# A nanobody against the UPF0102 protein Rsph17029_0461

A glutamate, flanked in its β-strand by valine and isoleucine, placed a negative charge in the nanobody site on Rsph17029_0461, a UPF0102 protein from Cereibacter sphaeroides. All structures and binding effects described here were computed, and none was measured.

Target sequence: MSGEVSYYAGQTAEEAVARIYDRSGRPVAARRWRGVSGEIDLIAREGAEVIFIEVKKSKSHAAAAARLSRRQMDRIYGAASEFLAGEPRGQLTASRFDVALVDALGRVEIIENAFAA

Starting nanobody: EVQLLESGGGEVQPGGSLRLSCAASGFTFSDYNESWYRQAPGKQREWVSVILRDGSTAYAESVKGRFTISRDNAKNTLYLQMSSLRAEDTAVYYCAKGRLDGGTGSFLGVDYWGQGTLVTVKP

A model of the two together, with the target as the first chain:
Amino acid sequence: MSGEVSYYAGQTAEEAVARIYDRSGRPVAARRWRGVSGEIDLIAREGAEVIFIEVKKSKSHAAAAARLSRRQMDRIYGAASEFLAGEPRGQLTASRFDVALVDALGRVEIIENAFAA
Amino acid sequence: EVQLLESGGGEVQPGGSLRLSCAASGFTFSDYNESWYRQAPGKQREWVSVILRDGSTAYAESVKGRFTISRDNAKNTLYLQMSSLRAEDTAVYYCAKGRLDGGTGSFLGVDYWGQGTLVTVKP
């Protein structure tokens, strides 16, 4: 228990996910990016592709996955569109929506393209 | 070498059922998360379902209650039972092996893709 408590006290789920994207060649470009329509937990890049990342934490990956919903994603789509407007290619920028599931031990499961735009 | 071979696709009427299979080889099947993705013509490949090492499952909202992922570790085979099929389910379905980061124990997304199997739901 002490190791688990120490781990969480020193790190958020979003920080753990950001580190994984950074280390896997998908550098994080923004954290808690706020548009008028909502907030995006993390934004990363892989080459010219922009990756919008929703971080879901629960006691287990299965419990986190059970909380995925279309309504949550509609808000994120609006914010993502606002972010893309600032990109050199605008709305033509290749993009995708990933979900990062985080369990109570801080282990991450990335679901690429979890939501269709 | 890792191989993933999907089968079981075909034509079906709306409301019908199909069972997809993915035969896996070249890795310790039970050590990895396995998933199904699909791609309709002109669209991005999208996640459908995942089964985790511990047997837990998750589904995209569009298929919950209609699709069931399962696997048989003794046969190195992943399954997708599809029911109540709709026209929007028409796509090439891909089996995918998760990428494990041995240092952290986290899964980093898709490592390998299969060749795909076509499912067509006729109007």
């Amino acid at each position: 228990m002490s190791g688990e408590v120490s781990y969480y006290a020193g790190q958020t789920a979003e920080e753990a996910v950001a580190r994984i994207y950074d280390r896997s060649g998908r550098p994080v470009a923004a954290r808690r990016w706020r548009g008028v329509s909502g907030e995006i937990d993390l934004i990363a890049r892989e080459g010219a592709e922009v990756i919008f990342i929703e971080v879901k934490k629960s006691k287990s990956h299965a419990a986190a996955a059970a909380r995925l919903s279309r309504r949550q994603m509609d808000r994120i789509y609006g914010a993502a569109s606002e972010f893309l407007a600032g990109e050199p290619r605008g709305q033509l920028t290749a993009s995708r929506f990933d979900v990062a599931l985080v369990d109570a031990l801080g282990r991450v499961e990335i679901i690429e393209n979890a939501f269709a735009a | 070498e890792v191989q993933l071979l999907e089968s079981g696709g075909g034509e079906v009427q709306p409301g019908g059922s199909l069972r997809l299979s993915c035969a896996a080889s070249g890795f310790t099947f039970s050590d990895y998360n396995e998933s199904w993705y699909r791609q309709a013509p002109g669209k991005q490949r999208e996640w459908v379902s995942v089964i985790l090492r511990d047997g837990s499952t998750a589904y995209a909202e569009s298929v919950k209650g209609r699709f069931t992922i399962s696997r048989d570790n003794a046969k190195n085979t992943l399954y997708l039972q599809m029911s109540s099929l709709r026209a929007e389910d028409t796509a090439v379905y891909y089996c995918a092996k998760g990428r494990l980061d041995g240092g952290t124990g986290s899964f980093l997304g898709v490592d390998y893709w299969g060749q795909g199997t076509l499912v067509t739901v006729k109007p």

Residues were numbered sequentially along each chain, without an antibody numbering scheme. In the starting model, the binder's CDR3 loop ran beside the strand bearing that glutamate, target Glu109, while binder framework residues Tyr37 and Trp47 met the segment just beyond it. Each design was compared with the baseline, the best design up to that point.

## 1. Tyrosine in place of Leu108

Predicted binding was far weaker with tyrosine in place of Leu108 in CDR3. The leucine's backbone had formed a hydrogen bond with target Arg26, but the variant could not be placed reliably on the target. The aromatic ring may have been too bulky, and leucine stayed.

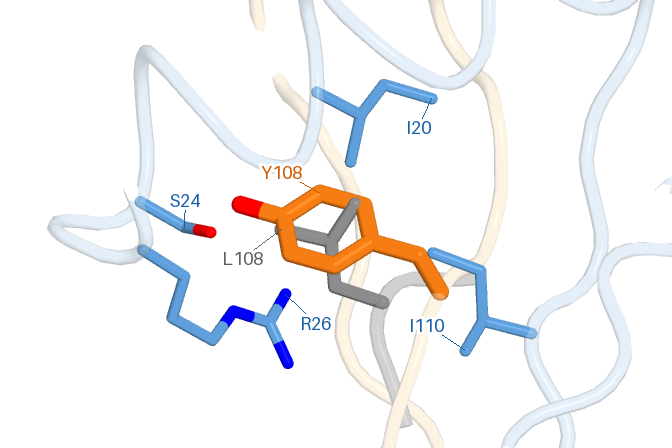
Tyrosine (orange) in place of binder Leu108 (gray), with target Ile20, Ser24, Arg26 and Ile110 in blue. Here and below, any dashes link polar atoms that lie close in one sampled model; the text goes by what most predictions agree on, which may be fewer bonds.

## 2. Tyrosine in place of Val110

Tyrosine in place of Val110, also in CDR3, sharply decreased predicted affinity and was dropped. Valine had only grazed target Glu112, yet the replacement left no dependable binding geometry. A position with little target contact can still have limited room, which may have been the case here.

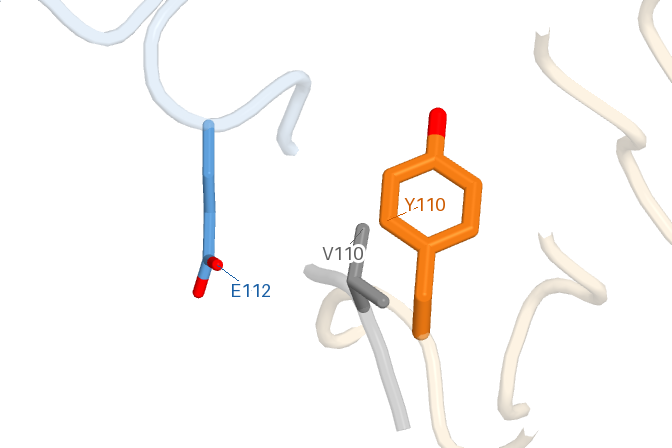
Tyrosine in place of binder Val110, beside target Glu112.

## 3. Tyrosine in place of Ser106

With tyrosine in place of Ser106 in CDR3, the modelled interaction got much weaker. Serine had rested against target Val108 and hydrogen-bonded to its backbone. The variant's position was uncertain, but a hydroxyl on the far end of a ring probably could not reproduce that close approach. The baseline stood.

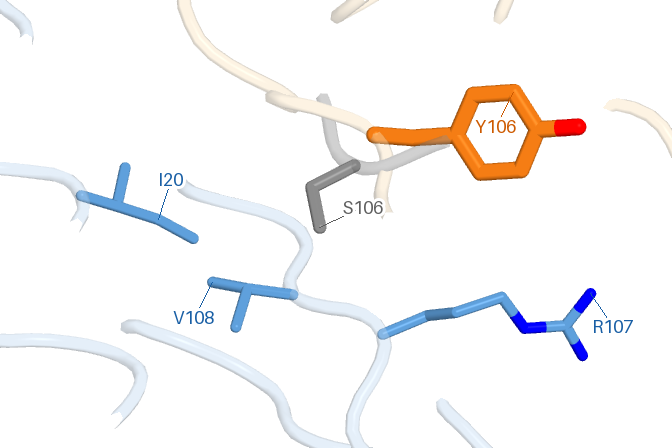
Tyrosine in place of binder Ser106, overlaid on the earlier design's pose, with target Ile20, Arg107 and Val108.

## 4. Isoleucine in place of Leu108

Isoleucine in place of Leu108 increased predicted affinity, and this design became the baseline. The backbone hydrogen bond to target Arg26 survived, and the new side chain lay against Ile20 in a target helix. Elsewhere in CDR3, Asp101 gained a salt bridge with target Arg23. Moving the side chain's branch nearer the backbone may have helped seat the loop against the helix in this setting.

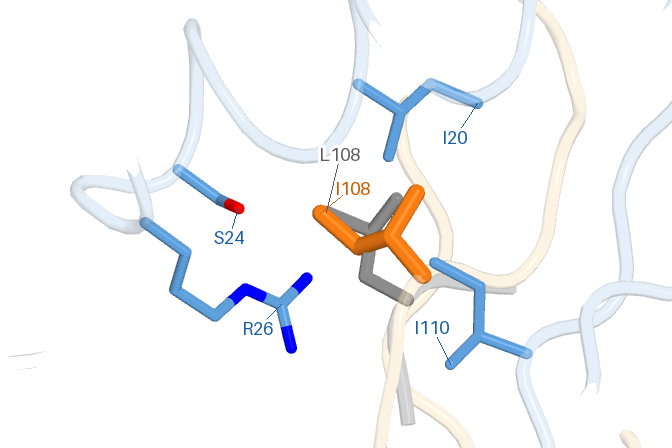
Isoleucine in place of binder Leu108, among target Ile20, Ser24, Arg26 and Ile110.

## 5. Aspartate in place of Phe107

Predicted binding became far weaker with aspartate in place of Phe107, so the CDR3 phenylalanine was retained. Its backbone had paired with those of target Val108 and Ile110, while its ring lay against target Glu109. No convincing complex emerged for the variant. Repulsion between the new carboxylate and that glutamate was a plausible cause.

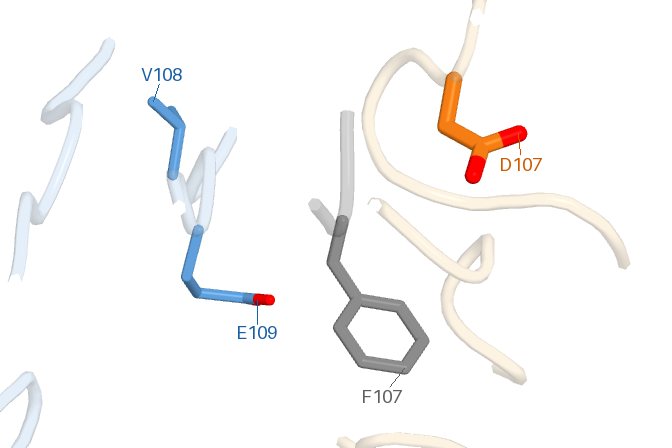
Aspartate in place of binder Phe107, overlaid on the earlier design's pose, with target Val108 and Glu109.

## 6. Glycine in place of Ser106

Glycine in place of Ser106 greatly weakened the modelled interaction and was set aside. The binder no longer had a well-defined position on the target. Glycine lacks the hydroxyl that had bonded to the backbone of target Val108, and its flexibility may also have loosened the loop.

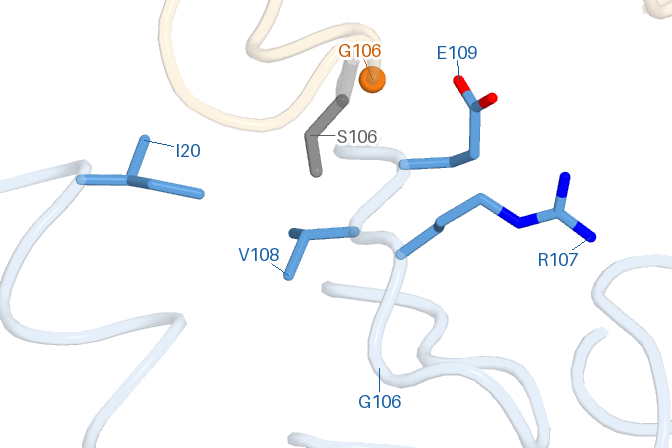
Glycine in place of binder Ser106, with target Ile20 and Gly106 through Glu109.

## 7. Phenylalanine in place of Leu52

With phenylalanine in place of Leu52 in CDR2, predicted affinity increased greatly. Leucine had touched target His61 and Glu109. The ring kept those contacts and also reached target Ala62 and Leu101. Its broad nonpolar face apparently filled the space between helix and strands more completely. The replacement joined Ile108 in the baseline.

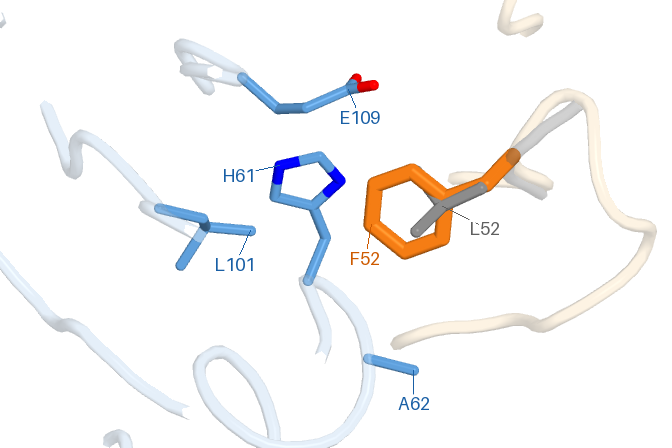
Phenylalanine in place of binder Leu52, with target His61, Ala62, Leu101 and Glu109.

## 8. Methionine in place of Glu34

Methionine in place of Glu34 in CDR1 left predicted binding about the same and was not adopted. Neither side chain made a persistent contact with the target, which may explain why removing the charge mattered little. Binder Phe52 lost its contact with target Leu101 at no evident net cost.

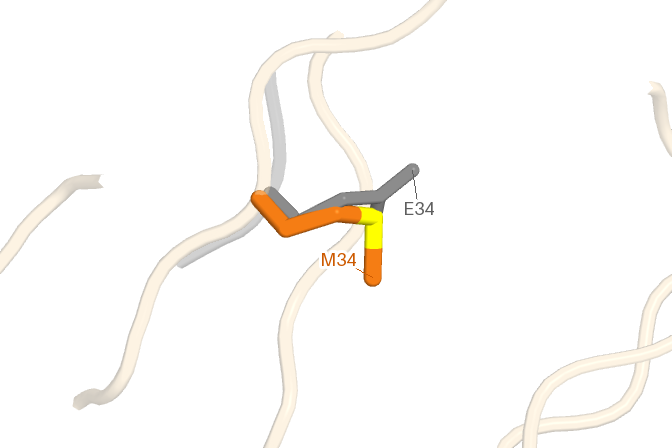
Methionine in place of binder Glu34, with no target residue near enough to be drawn.

## 9. Serine in place of Asn33

The modelled interaction got stronger with serine in place of Asn33 in CDR1, and the replacement was carried forward. Both residues hydrogen-bonded to target Glu109, so the contacts alone did not explain the gain. The shorter side chain may have made that bond with less crowding.

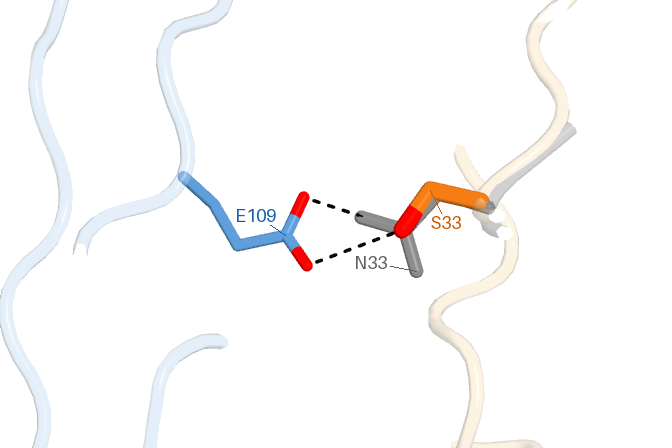
Serine in place of binder Asn33, beside target Glu109.

## 10. Leucine in place of Ser106

Leucine in place of Ser106 decreased predicted affinity. It lay against target Arg107 and Val108 but gave up serine's hydrogen bond to the Val108 backbone. Neither the added packing nor a new bond from binder framework Glu61 to the backbone of target Arg70 appeared to compensate, and serine remained.

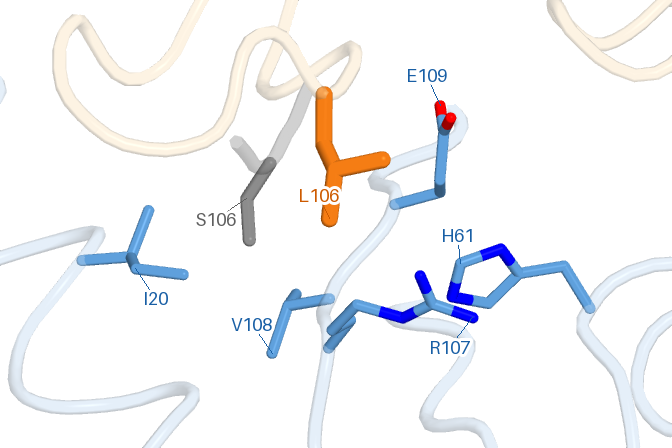
Leucine in place of binder Ser106, with target Ile20, His61, Arg107, Val108 and Glu109.

## 11. Leucine in place of Ile108

Predicted affinity was essentially unchanged with leucine back in place of Ile108, and the baseline kept isoleucine. Leucine preserved the backbone bond to target Arg26 and, unlike in the starting design, also touched target Ile20. Isoleucine's earlier advantage thus seemed to depend on the rest of the binder, which now carried Phe52 and Ser33.

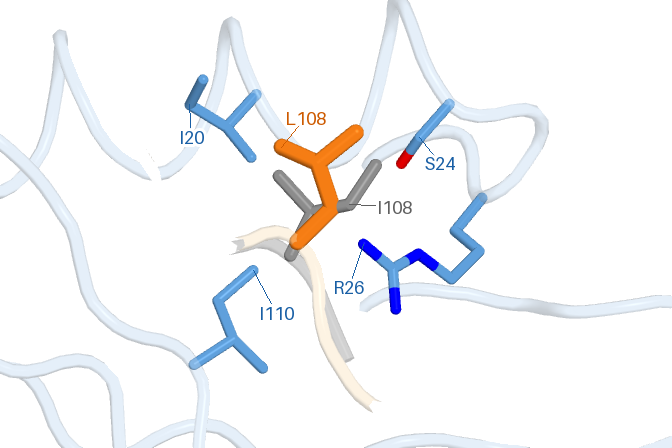
Leucine in place of binder Ile108, among target Ile20, Ser24, Arg26 and Ile110.

## 12. Asparagine in place of Phe107

With asparagine in place of Phe107, the modelled interaction held steady. Backbone pairing with target Val108 and Ile110 persisted, and the amide both touched and hydrogen-bonded to target Glu109. Binder Glu61 also bonded to the backbone of target Arg70. Phenylalanine was kept, although its ring seemed dispensable. Because asparagine resembles aspartate in size, the contrast pointed to charge as the problem in design 5, though the baselines differed.

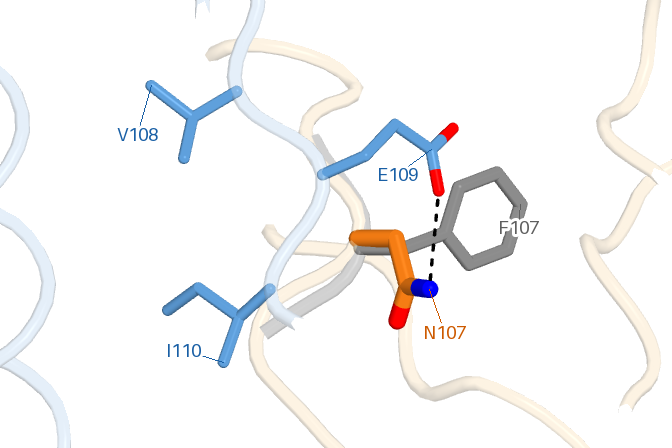
Asparagine in place of binder Phe107, with target Val108, Glu109 and Ile110.

## 13. Threonine in place of Ser106

Threonine in place of Ser106 made predicted binding weaker and was discarded. It touched target Ile20 and Val108 but, despite having a hydroxyl, lost the bond to the Val108 backbone. The extra methyl group may have turned the hydroxyl away from its partner.

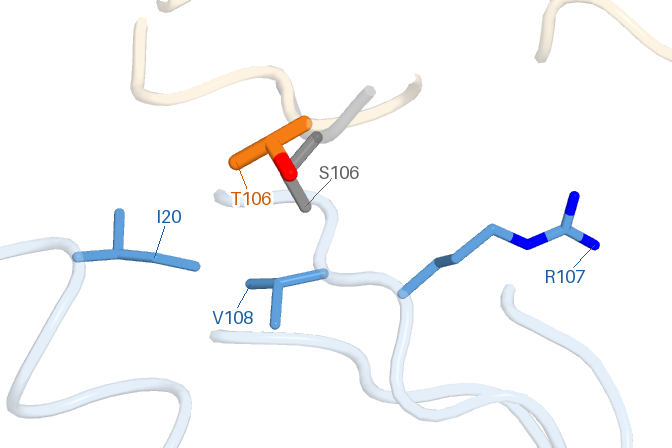
Threonine in place of binder Ser106, with target Ile20, Arg107 and Val108.

## 14. Isoleucine in place of Val110

Isoleucine in place of Val110 made no appreciable difference to predicted affinity, so valine stayed. Each merely brushed target Glu112. The position evidently tolerated an extra carbon in a branched, nonpolar side chain.

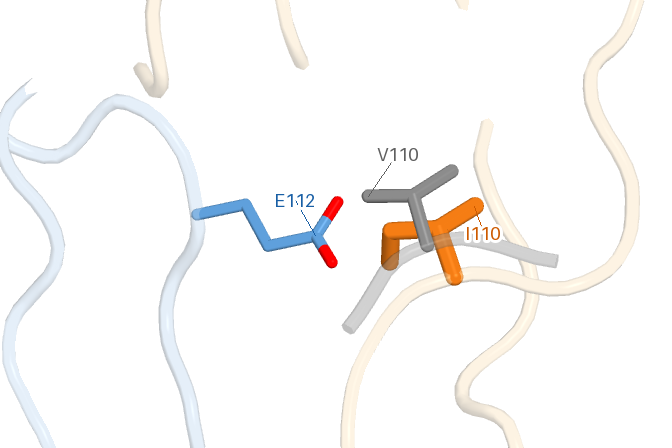
Isoleucine in place of binder Val110, beside target Glu112.

## 15. Glutamate in place of Thr104

Predicted binding stayed level with glutamate in place of Thr104 in CDR3, and the baseline stood. Threonine had skimmed target Arg23 and Arg107, whereas glutamate skimmed only Arg107 and formed no salt bridge. Binder Glu61 again bonded to the backbone of target Arg70. Simply bringing opposite charges near each other seemed insufficient.

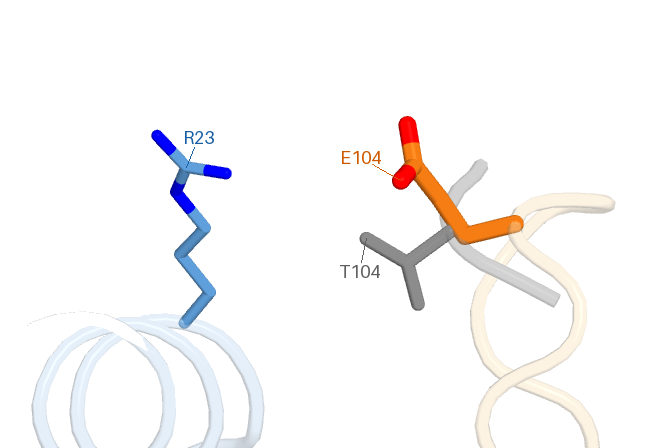
Glutamate in place of binder Thr104, with target Arg23.

## 16. Threonine in place of Val110

With threonine in place of Val110, predicted affinity decreased, and valine was retained. Contact with target Glu112 remained marginal, but the strand pairing shifted. Binder Ser106 exchanged its side-chain bond and packing with target Val108 for a bond between backbones, while binder Phe107 lost its own backbone bond to that residue. Binder Arg53 gained a salt bridge with target Glu109, and binder Glu61 a bond to the backbone of target Arg70. Since threonine is nearly valine's shape, its polarity may have disturbed the loop.

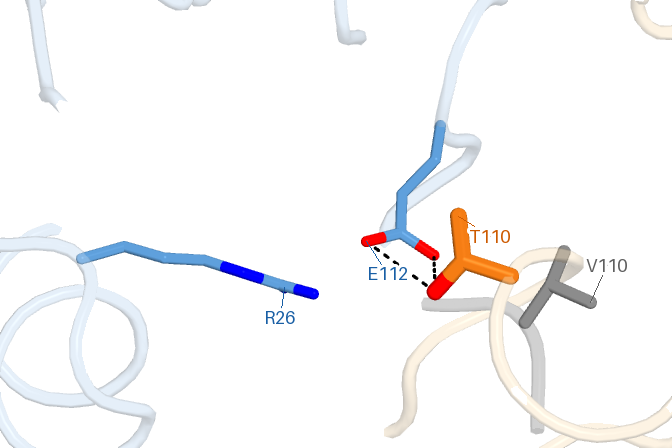
Threonine in place of binder Val110, with target Arg26 and Glu112.

## The final design and the target's preferences

Design 9 was the best overall, combining serine in place of Asn33, phenylalanine in place of Leu52 and isoleucine in place of Leu108. Its predicted binding was far stronger than that of the starting nanobody, and its interface was modelled with confidence.

Final nanobody: EVQLLESGGGEVQPGGSLRLSCAASGFTFSDYSESWYRQAPGKQREWVSVIFRDGSTAYAESVKGRFTISRDNAKNTLYLQMSSLRAEDTAVYYCAKGRLDGGTGSFIGVDYWGQGTLVTVKP

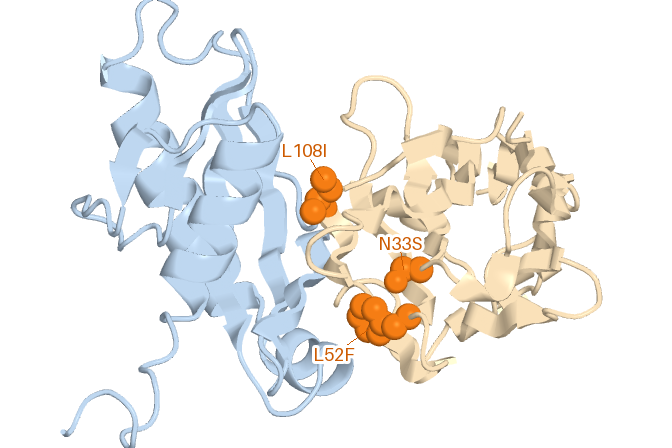
The final complex, with the target pale blue, the binder pale orange and the side chains that differ from the start as orange spheres.

The predictions favored a CDR3 that paired with the target strand from Val108 to Ile110. On the binder, this meant serine at 106, phenylalanine or neutral asparagine at 107, and valine or isoleucine at 110. Position 108 suited isoleucine, or leucine when it too reached target Ile20, while binder Asp101 paired with target Arg23.

Outside CDR3, the models preferred an aromatic ring at binder position 52, against target His61 and Ala62, and a small hydrogen-bond donor at 33, facing target Glu109. The binder's framework supplied further contacts that were never varied: Tyr37 with target Glu112, Gln44 with target Ser95, and Trp47 with target Ile111, Asn113 and Ala114.

The predictions disfavored tyrosine at binder positions 106, 108 and 110, aspartate at 107, polar threonine at 110, and every replacement tried for Ser106.